The starting design is a 74-residue helical minibinder directed at a DUF1249 domain-containing protein from a Gammaproteobacteria bacterium.

Target sequence: MQSNYQFKLLNFNHLMQLYETNYCMIIRLLREKSMNKKPTSIKFSNHTLHYEPVSESKYTSIFKLYYKYWNDSSCNGEYHIKPHLIFTLYKDAKILDVQSLSQHQKFEDSINNKIKINLSIFKWLKSIISKPYIFQ

Starting design: SREELEELVESVADHLGITEEEAREIIRQVRSMSDEEIFEFFRSYRVGGEPLDPDTLIVVLVLVFRYLRRLAQQ

Backbone model:
């Protein structure tokens, strides 16, 4: 019983650190200038990442990041947009979270699921910020 | 510090959808609690008869634990 609460707090502390790290990386990627009001393209040598603001409030920014891809299975050169990841940046808490479709889960399961998905985001952000890029 | 408390009160009030006076009282109560008690306090907290959604609960816990950790480092 008491050890179960200790696991919950340990997992919560892990999630908190992951959120904070992802916040630092997203701020570095977007250089604060792109987070305000306009869709922006971030050009890397091999691809383009699209930033799309969704909403802005005093403490919270919601935005999308996504790639556009050329569809080789179509002779017409059709573009496909991968499913957008919707991010919530809490400016006061200095954390970044990605929205999950599984909103009705138990709170305990929610922490573990958020760790899994935000760890994937951490790996992705780390990979892309290590490369040179420019804003368009 | 007094500025840190006021910033926390404003943030918590906004996230919970309550008044700053109500948020200040909550922060006063949780300052004397253990981490486990704080966790349970917010997990059982209700606004308009409804529990906090997980995202709101997590953000408020982050704000509160960060504040209390800073106080303990004095």
């Amino acid at each position: 019983m008491q050890s179960n609460y200790q696991f919950k707090l340990l997992n919560f502390n892990h999630l908190m650190q992951l959120y904070e790290t992802n916040y630092c990386m997203i701020i570095r990627l977007l250089r604060e200038k792109s987070m305000n009001k306009k869709p922006t393209s971030i050009k890397f040598s091999n691809h383009t990442l699209h930033y799309e603001p969704v909403s802005e409030s005093k403490y919270t920014s919601i935005f999308k990041l996504y790639y556009k891809y050329w569809n080789d299975s179509s002779c017409n050169g059709e573009y496909h947009i991968k499913p957008h990841l919707i991010f919530t940046l809490y400016k006061d808490a200095k954390i970044l979270d990605v929205q999950s479709l599984s909103q009705h889960q138990k709170f305990e399961d929610s922490i573990n699921n958020k760790i899994k998905i935000n760890l994937s985001i951490f790996k992705w952000l780390k990979s892309i910020i290590s490369k040179p890029y420019i804003f368009q | 510090s007094r500025e840190e408390l006021e910033e926390l009160v404003e943030s918590v009030a906004d996230h919970l959808g309550i008044t700053e006076e109500e948020a200040r009282e909550i922060i006063r109560q949780v300052r004397s609690m253990s981490d486990e008690e704080i966790f349970e306090f917010f997990r059982s907290y209700r606004v308009g008869g409804e529990p906090l959604d997980p995202d709101t609960l997590i953000v408020v816990l982050v704000l509160v634990f960060r504040y209390l950790r800073r106080l303990a480092q004095q």

Binder helix 4 runs along the middle of the site. Its L57, I58, L61, V62 and F65 cover a largely hydrophobic surface made of target F12, M16, Y19, I95 and F107. Binder D55 and R66 form salt bridges on either side of this surface, with target K114 and E20 respectively. From helix 3, binder E36, F39 and E40 meet the target helix carrying Y5, K8 and L9. From helix 1, binder S11 and H15 hydrogen-bond to D92 in a target loop.

All structures and outcomes here come from computer predictions assessed at the interface, and none is measured. Each mutant is compared with the reference, the best design up to that point, which at first is the starting design.

## Mutant 1: D14S

D14S leaves predicted binding about the same. Binder D14, in helix 1, rests against target Y59, and serine keeps that contact. The carboxylate therefore seems to contribute little here. The reference is unchanged.

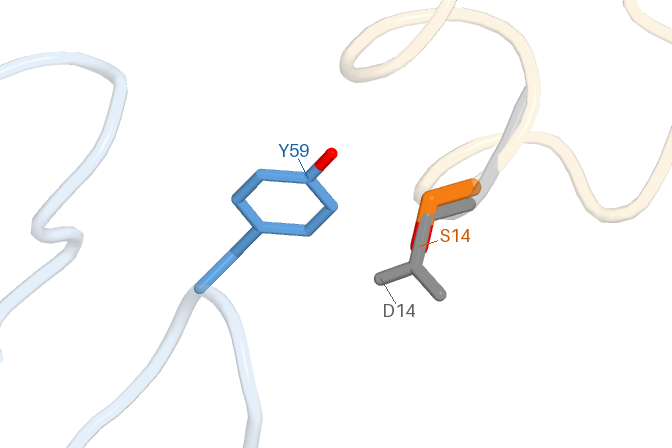
D14S beside target Y59, with the old side chain in gray, the new one in orange and target residues in blue, as in all the close-ups. The close-ups each come from a single predicted structure, whose polar contacts are dashed; the text goes by what most predictions agree on, which may be fewer bonds.

## Mutant 2: R69A

R69A is predicted to weaken binding greatly. Binder R69, in helix 4, only grazes target M16, and with alanine the complex cannot be modelled with confidence. So light a contact does not explain so large an effect. Arginine stays.

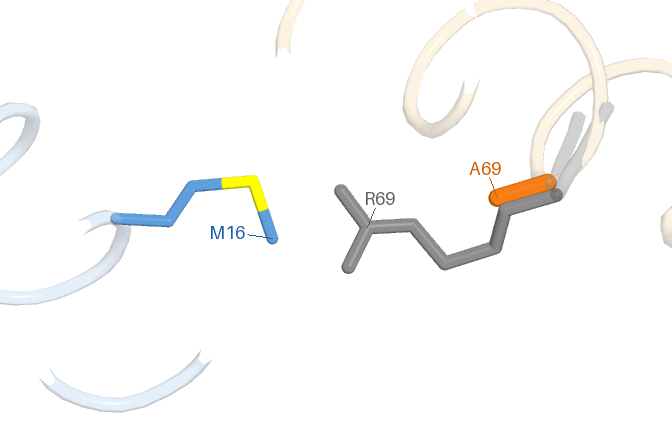
R69A and target M16.

## Mutant 3: D55W

With D55W, computed binding goes down sharply. Binder D55, in helix 4, pairs with target K114 but also lies near the like-charged target D97. Tryptophan lies against both and against target Q99, with no charge for the salt bridge.

Helix 1 changes too: binder E10 and D14 gain salt bridges to target K58, while binder S11 and H15 lose close contact with target D92 and Y90. The lost ion pair and the added bulk may outweigh any relief from repulsion. The edit is dropped.

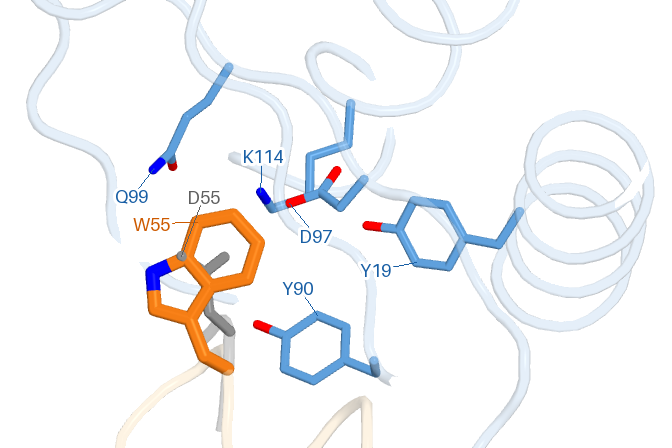
D55W among target Y19, Y90, D97, Q99 and K114.

## Mutant 4: L61F+R66L

The L61F+R66L mutant is predicted to bind much more weakly. Both edits are in helix 4. Phenylalanine touches target F12, as binder L61 does. Leucine at 66 leans on target M16 but cannot make the arginine's salt bridge to target E20 or its hydrogen bond to the target A93 backbone. Binder I58 also loses target F12, and binder E36 loses target L9.

The missing polar bonds are a plausible cause, though crowding by the new ring could also contribute. Neither edit is kept.

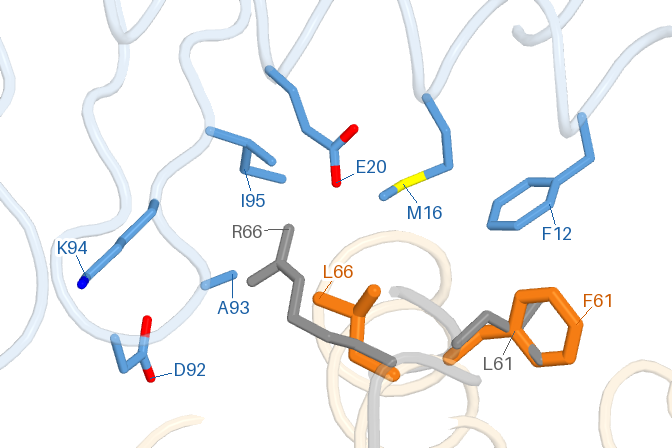
L61F+R66L with target F12, M16, E20, D92, A93, K94 and I95.

## Mutant 5: V62F

V62F brings a large drop in computed binding. Binder V62 sits in helix 4 against target M16 and I95, and phenylalanine extends to target E20 and A93 as well. However, binder R66 gives up its salt bridge to target E20, gaining contacts with target D92 and A93, and binder I58 loses target Y19. The rigid ring appears to win its contacts at its neighbours' expense. It is not carried forward.

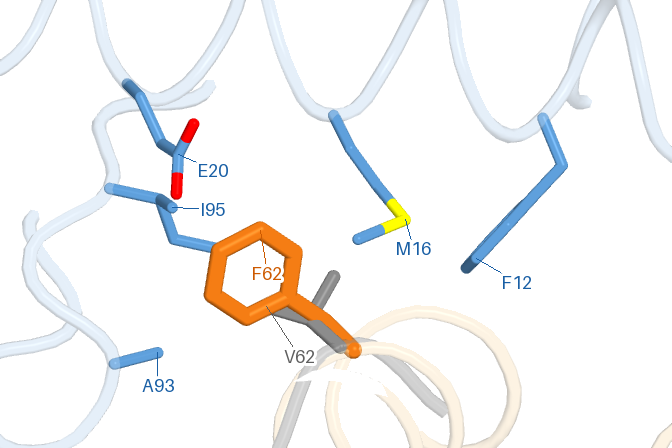
V62F with target F12, M16, E20, A93 and I95.

## Mutant 6: D14P+E36K

D14P+E36K is predicted to weaken binding substantially. Proline at binder position 14 still touches target Y59, but nearby binder S11 loses its hydrogen bond to target D92. In helix 3, lysine at 36 keeps the glutamate's contact with target Y5 and loses the one with target L9.

Proline lacks a backbone NH and may distort helix 1, while the lysine reverses a charge. Their effects cannot be separated, and both are discarded.

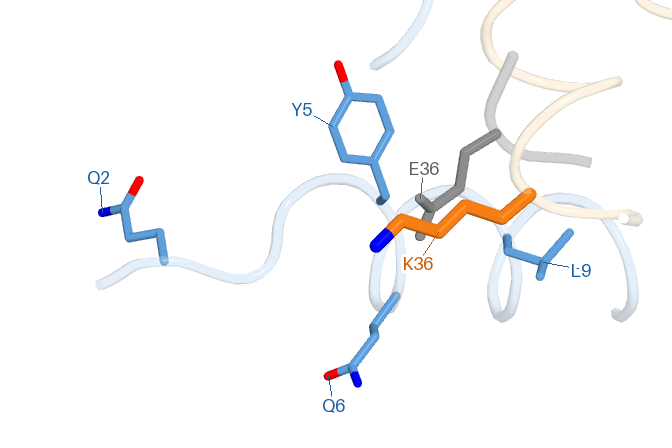
E36K near target Q2, Y5, Q6 and L9.

## Mutant 7: H15I

Computed binding falls steeply with H15I. Binder H15, in helix 1, both lies against target Y90 and hydrogen-bonds to target D92. Isoleucine keeps only the Y90 contact, and binder S11 also sits less closely against target D92.

Other contacts rearrange, including a new salt bridge from binder E10 to target K58, without making up the loss. A nonpolar side chain probably leaves the target aspartate short of a partner. Histidine stays.

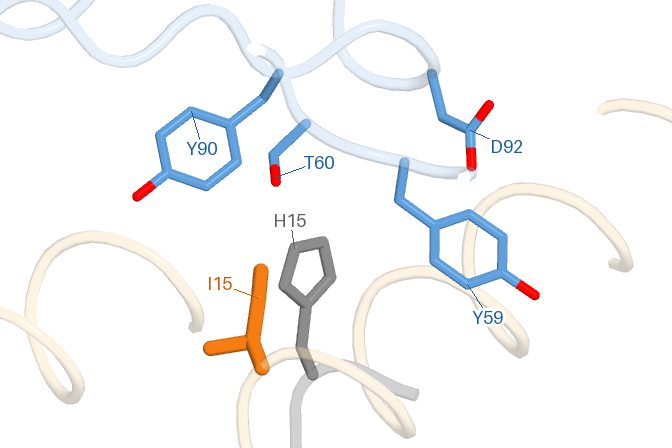
H15I with target Y59, T60, Y90 and D92.

## Mutant 8: V62K

V62K makes no clear difference to predicted binding. The lysine's hydrocarbon stem keeps the valine's contacts with target M16 and I95, and its amine forms a salt bridge with target E20. Meanwhile, binder I58 loses target F12, Y19 and F107. The polar gain and the hydrophobic loss may roughly cancel. The reference remains the starting design.

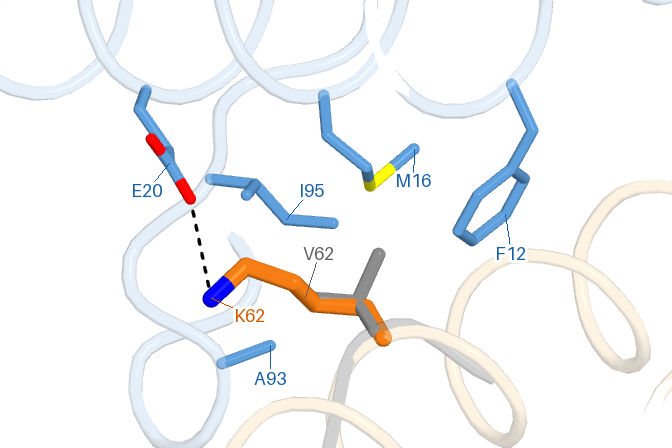
V62K with target F12, M16, E20, A93 and I95.

## Mutant 9: E10Y

The E10Y mutant is predicted to bind far more weakly. Binder E10, in helix 1, lies just within reach of target K58 and Y59, whereas tyrosine only brushes Y59. Removing a negative charge near the target lysine may matter, but these faint contacts do not account for the size of the drop. The edit is not kept.

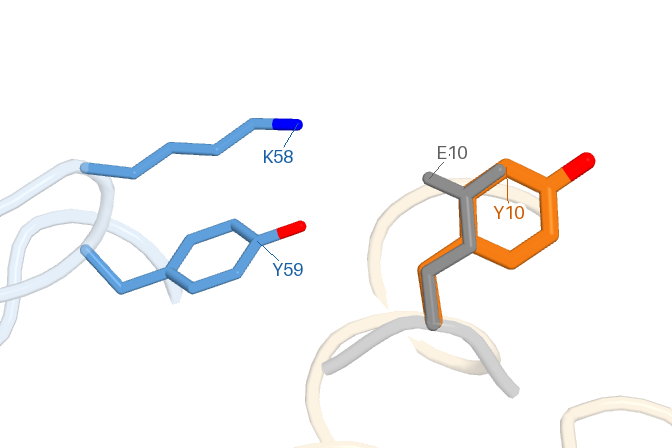
E10Y near target K58 and Y59.

## Mutant 10: L63A

L63A sends computed binding down sharply. Binder L63, in helix 4, covers the target loop at D92 and A93. The alanine mutant yields no reliable model of the complex, so its contacts are unknown. The leucine may be needed to support that loop, the binder's own fold, or both. It stays.

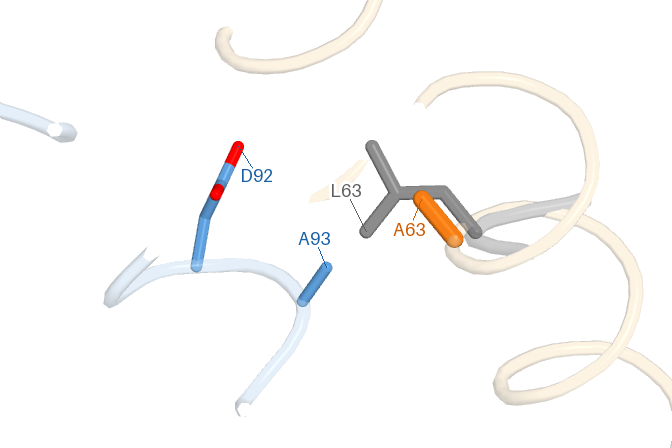
L63A beside target D92 and A93.

## Mutant 11: V62I

V62I is predicted to strengthen binding. Isoleucine keeps the valine's contacts with target M16 and I95 and also reaches target F12 and Y19. One extra carbon seems to fill this hydrophobic space without the cost to binder I58 seen with phenylalanine and lysine. This mutant becomes the reference.

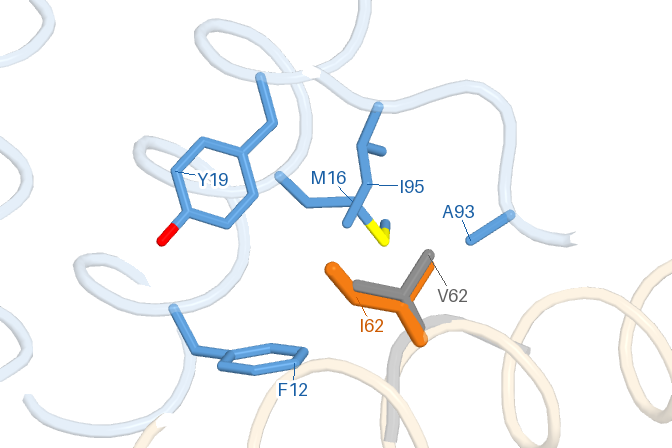
V62I among target F12, M16, Y19, A93 and I95.

## Mutant 12: P54D+R66V

For P54D+R66V, computed binding goes down a long way. Binder P54, in helix 4, touches target S110, and aspartate hydrogen-bonds to that serine and contacts target F107. Valine at 66 only skims target M16 and E20, giving up both the salt bridge to E20 and the hydrogen bond to the target A93 backbone.

This echoes the mutant containing R66L and suggests that position 66 needs a long, basic side chain, although a second edit clouds both cases. The reference keeps only V62I.

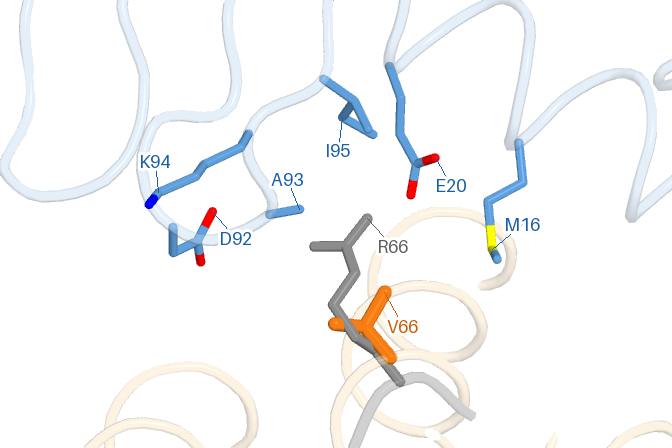
R66V with target M16, E20, D92, A93, K94 and I95.

## Mutant 13: L57I

The L57I mutant is predicted to bind more tightly. Either side chain at this helix 4 position lies against target F107, but with isoleucine, binder L61 reaches that ring too. Binder R43 also no longer sits close to the like-charged target K8. In exchange, binder E36 loses target L9 and binder I58 loses target F12.

Moving the side chain's branch point may let the helix settle better around target F107. The reference now carries L57I+V62I.

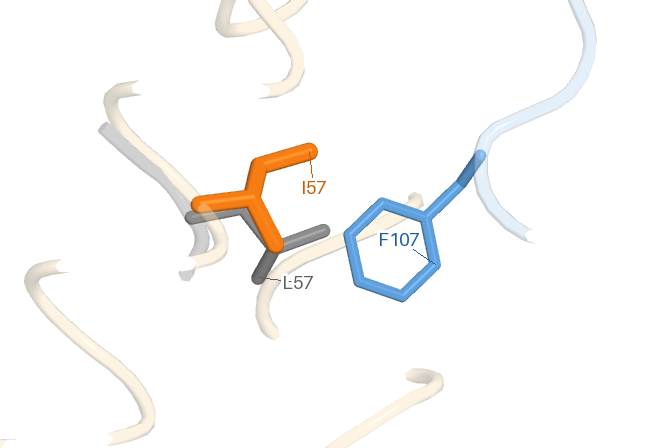
L57I against target F107.

## Mutant 14: H15R

H15R is predicted to weaken binding. Arginine keeps the contact with target Y90, replaces the histidine's hydrogen bond to target D92 with a salt bridge, and adds hydrogen bonds to target T60 and the target Y59 backbone. In helix 4, however, binder I58 loses target L15 and binder L61 loses target F107.

The longer side chain may make its polar bonds at the cost of the central hydrophobic fit. Histidine, compact and able to bond to target D92, fares better than either replacement and is retained.

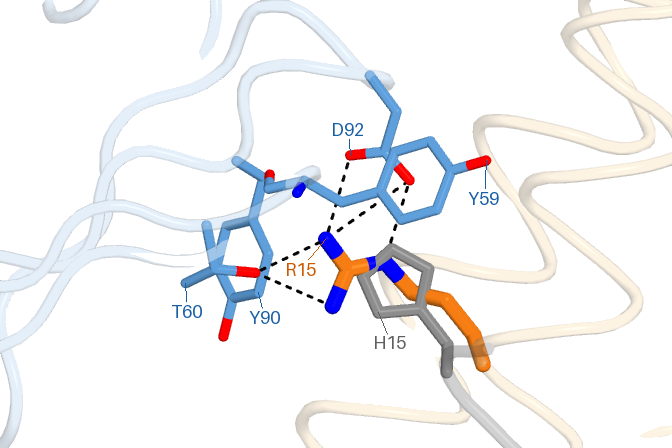
H15R with target Y59, T60, Y90 and D92.

## Mutant 15: E36D+L61K

Computed binding goes down markedly with E36D+L61K. In the reference, binder E36 touches target Y5, and binder L61 contacts target F12 and F107. The mutant's placement on the target is too uncertain to give contacts. Burying a lysine charge beside those rings would probably be costly, but the shorter acid at 36 may also play a part. Neither edit goes forward.

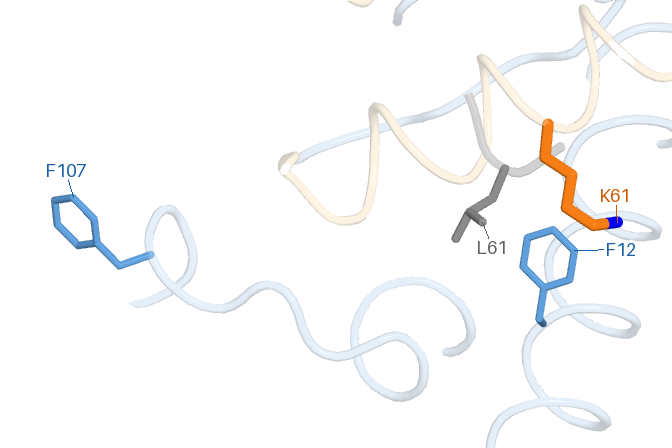
L61K with target F12 and F107.

## Mutant 16: F39Y+R66K

F39Y+R66K is predicted to strengthen binding. In helix 3, tyrosine keeps the phenylalanine's contacts with target K8, L9, F12 and F107, adds target Y5, and hydrogen-bonds to target E108. Lysine at 66 preserves both the salt bridge to target E20 and the bond to the target A93 backbone, and lies closely against E20. Binder R43, E36 and S11 also gain contacts, with target E108, L9 and Y59 respectively.

The new hydroxyl is a plausible source of the gain, but neither edit is tested alone. Both join the reference.

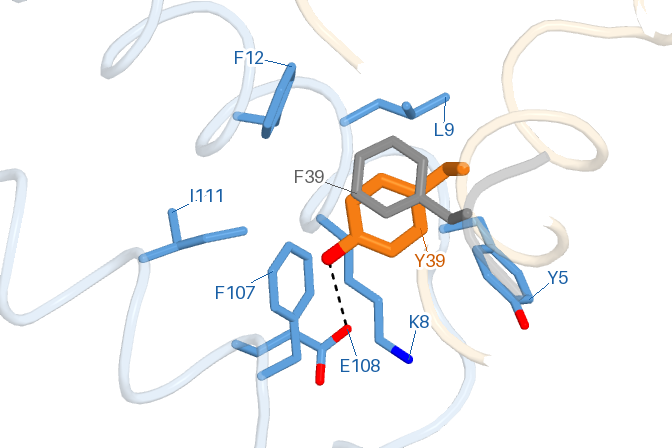
F39Y among target Y5, K8, L9, F12, F107, E108 and I111.

## What this target wants

The best design is F39Y+L57I+V62I+R66K. It is predicted to bind far more tightly than the starting design, and its interface is modelled with confidence.

Final design: SREELEELVESVADHLGITEEEAREIIRQVRSMSDEEIYEFFRSYRVGGEPLDPDTIIVVLILVFKYLRRLAQQ

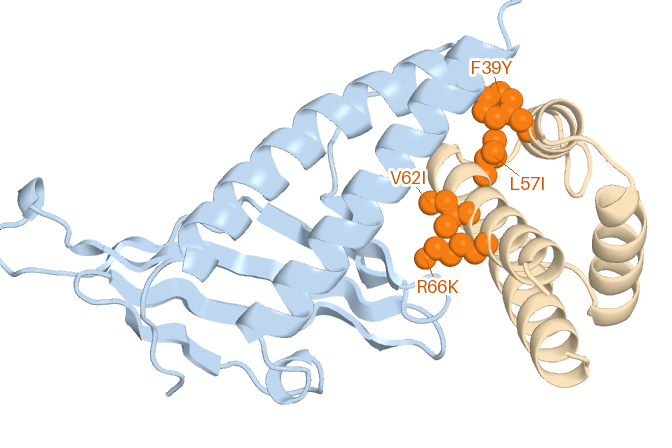
The whole final complex, with the target in pale blue, the binder in pale orange and side chains that differ from the start as orange spheres.

The predictions favor a close, mostly aliphatic fit between helix 4 and target F12, M16, Y19, I95 and F107. Binder I57, I58, L61, I62 and F65 provide it, with V59 against target Y90 and L63 against target D92 and A93. The clearest evidence is for isoleucine at 57 and 62, each tested alone. An aromatic residue at binder position 39 spans target L9, F12 and F107, and tyrosine there can also bond to target E108.

Around this core, the favored designs match the target's charged groups. They have histidine at binder position 15, alongside S11, for target D92, and aspartate at 55 for target K114. They also have lysine or arginine at 66 for target E20 and the A93 backbone. Binder position 14 tolerates serine, while E10 and R69 are best retained despite their faint contacts.

The predictions argue against large rings at binder positions 55 and 62, alanine at 63, and isoleucine or arginine at 15. Less certainly, since these come only in pairs, they disfavor nonpolar residues at 66, phenylalanine or lysine at 61, proline at 14, aspartate at 54, and lysine or aspartate at 36. Above all, they discourage new contacts that pull binder I58 or L61 away from the target's hydrophobic surface without strengthening that fit elsewhere.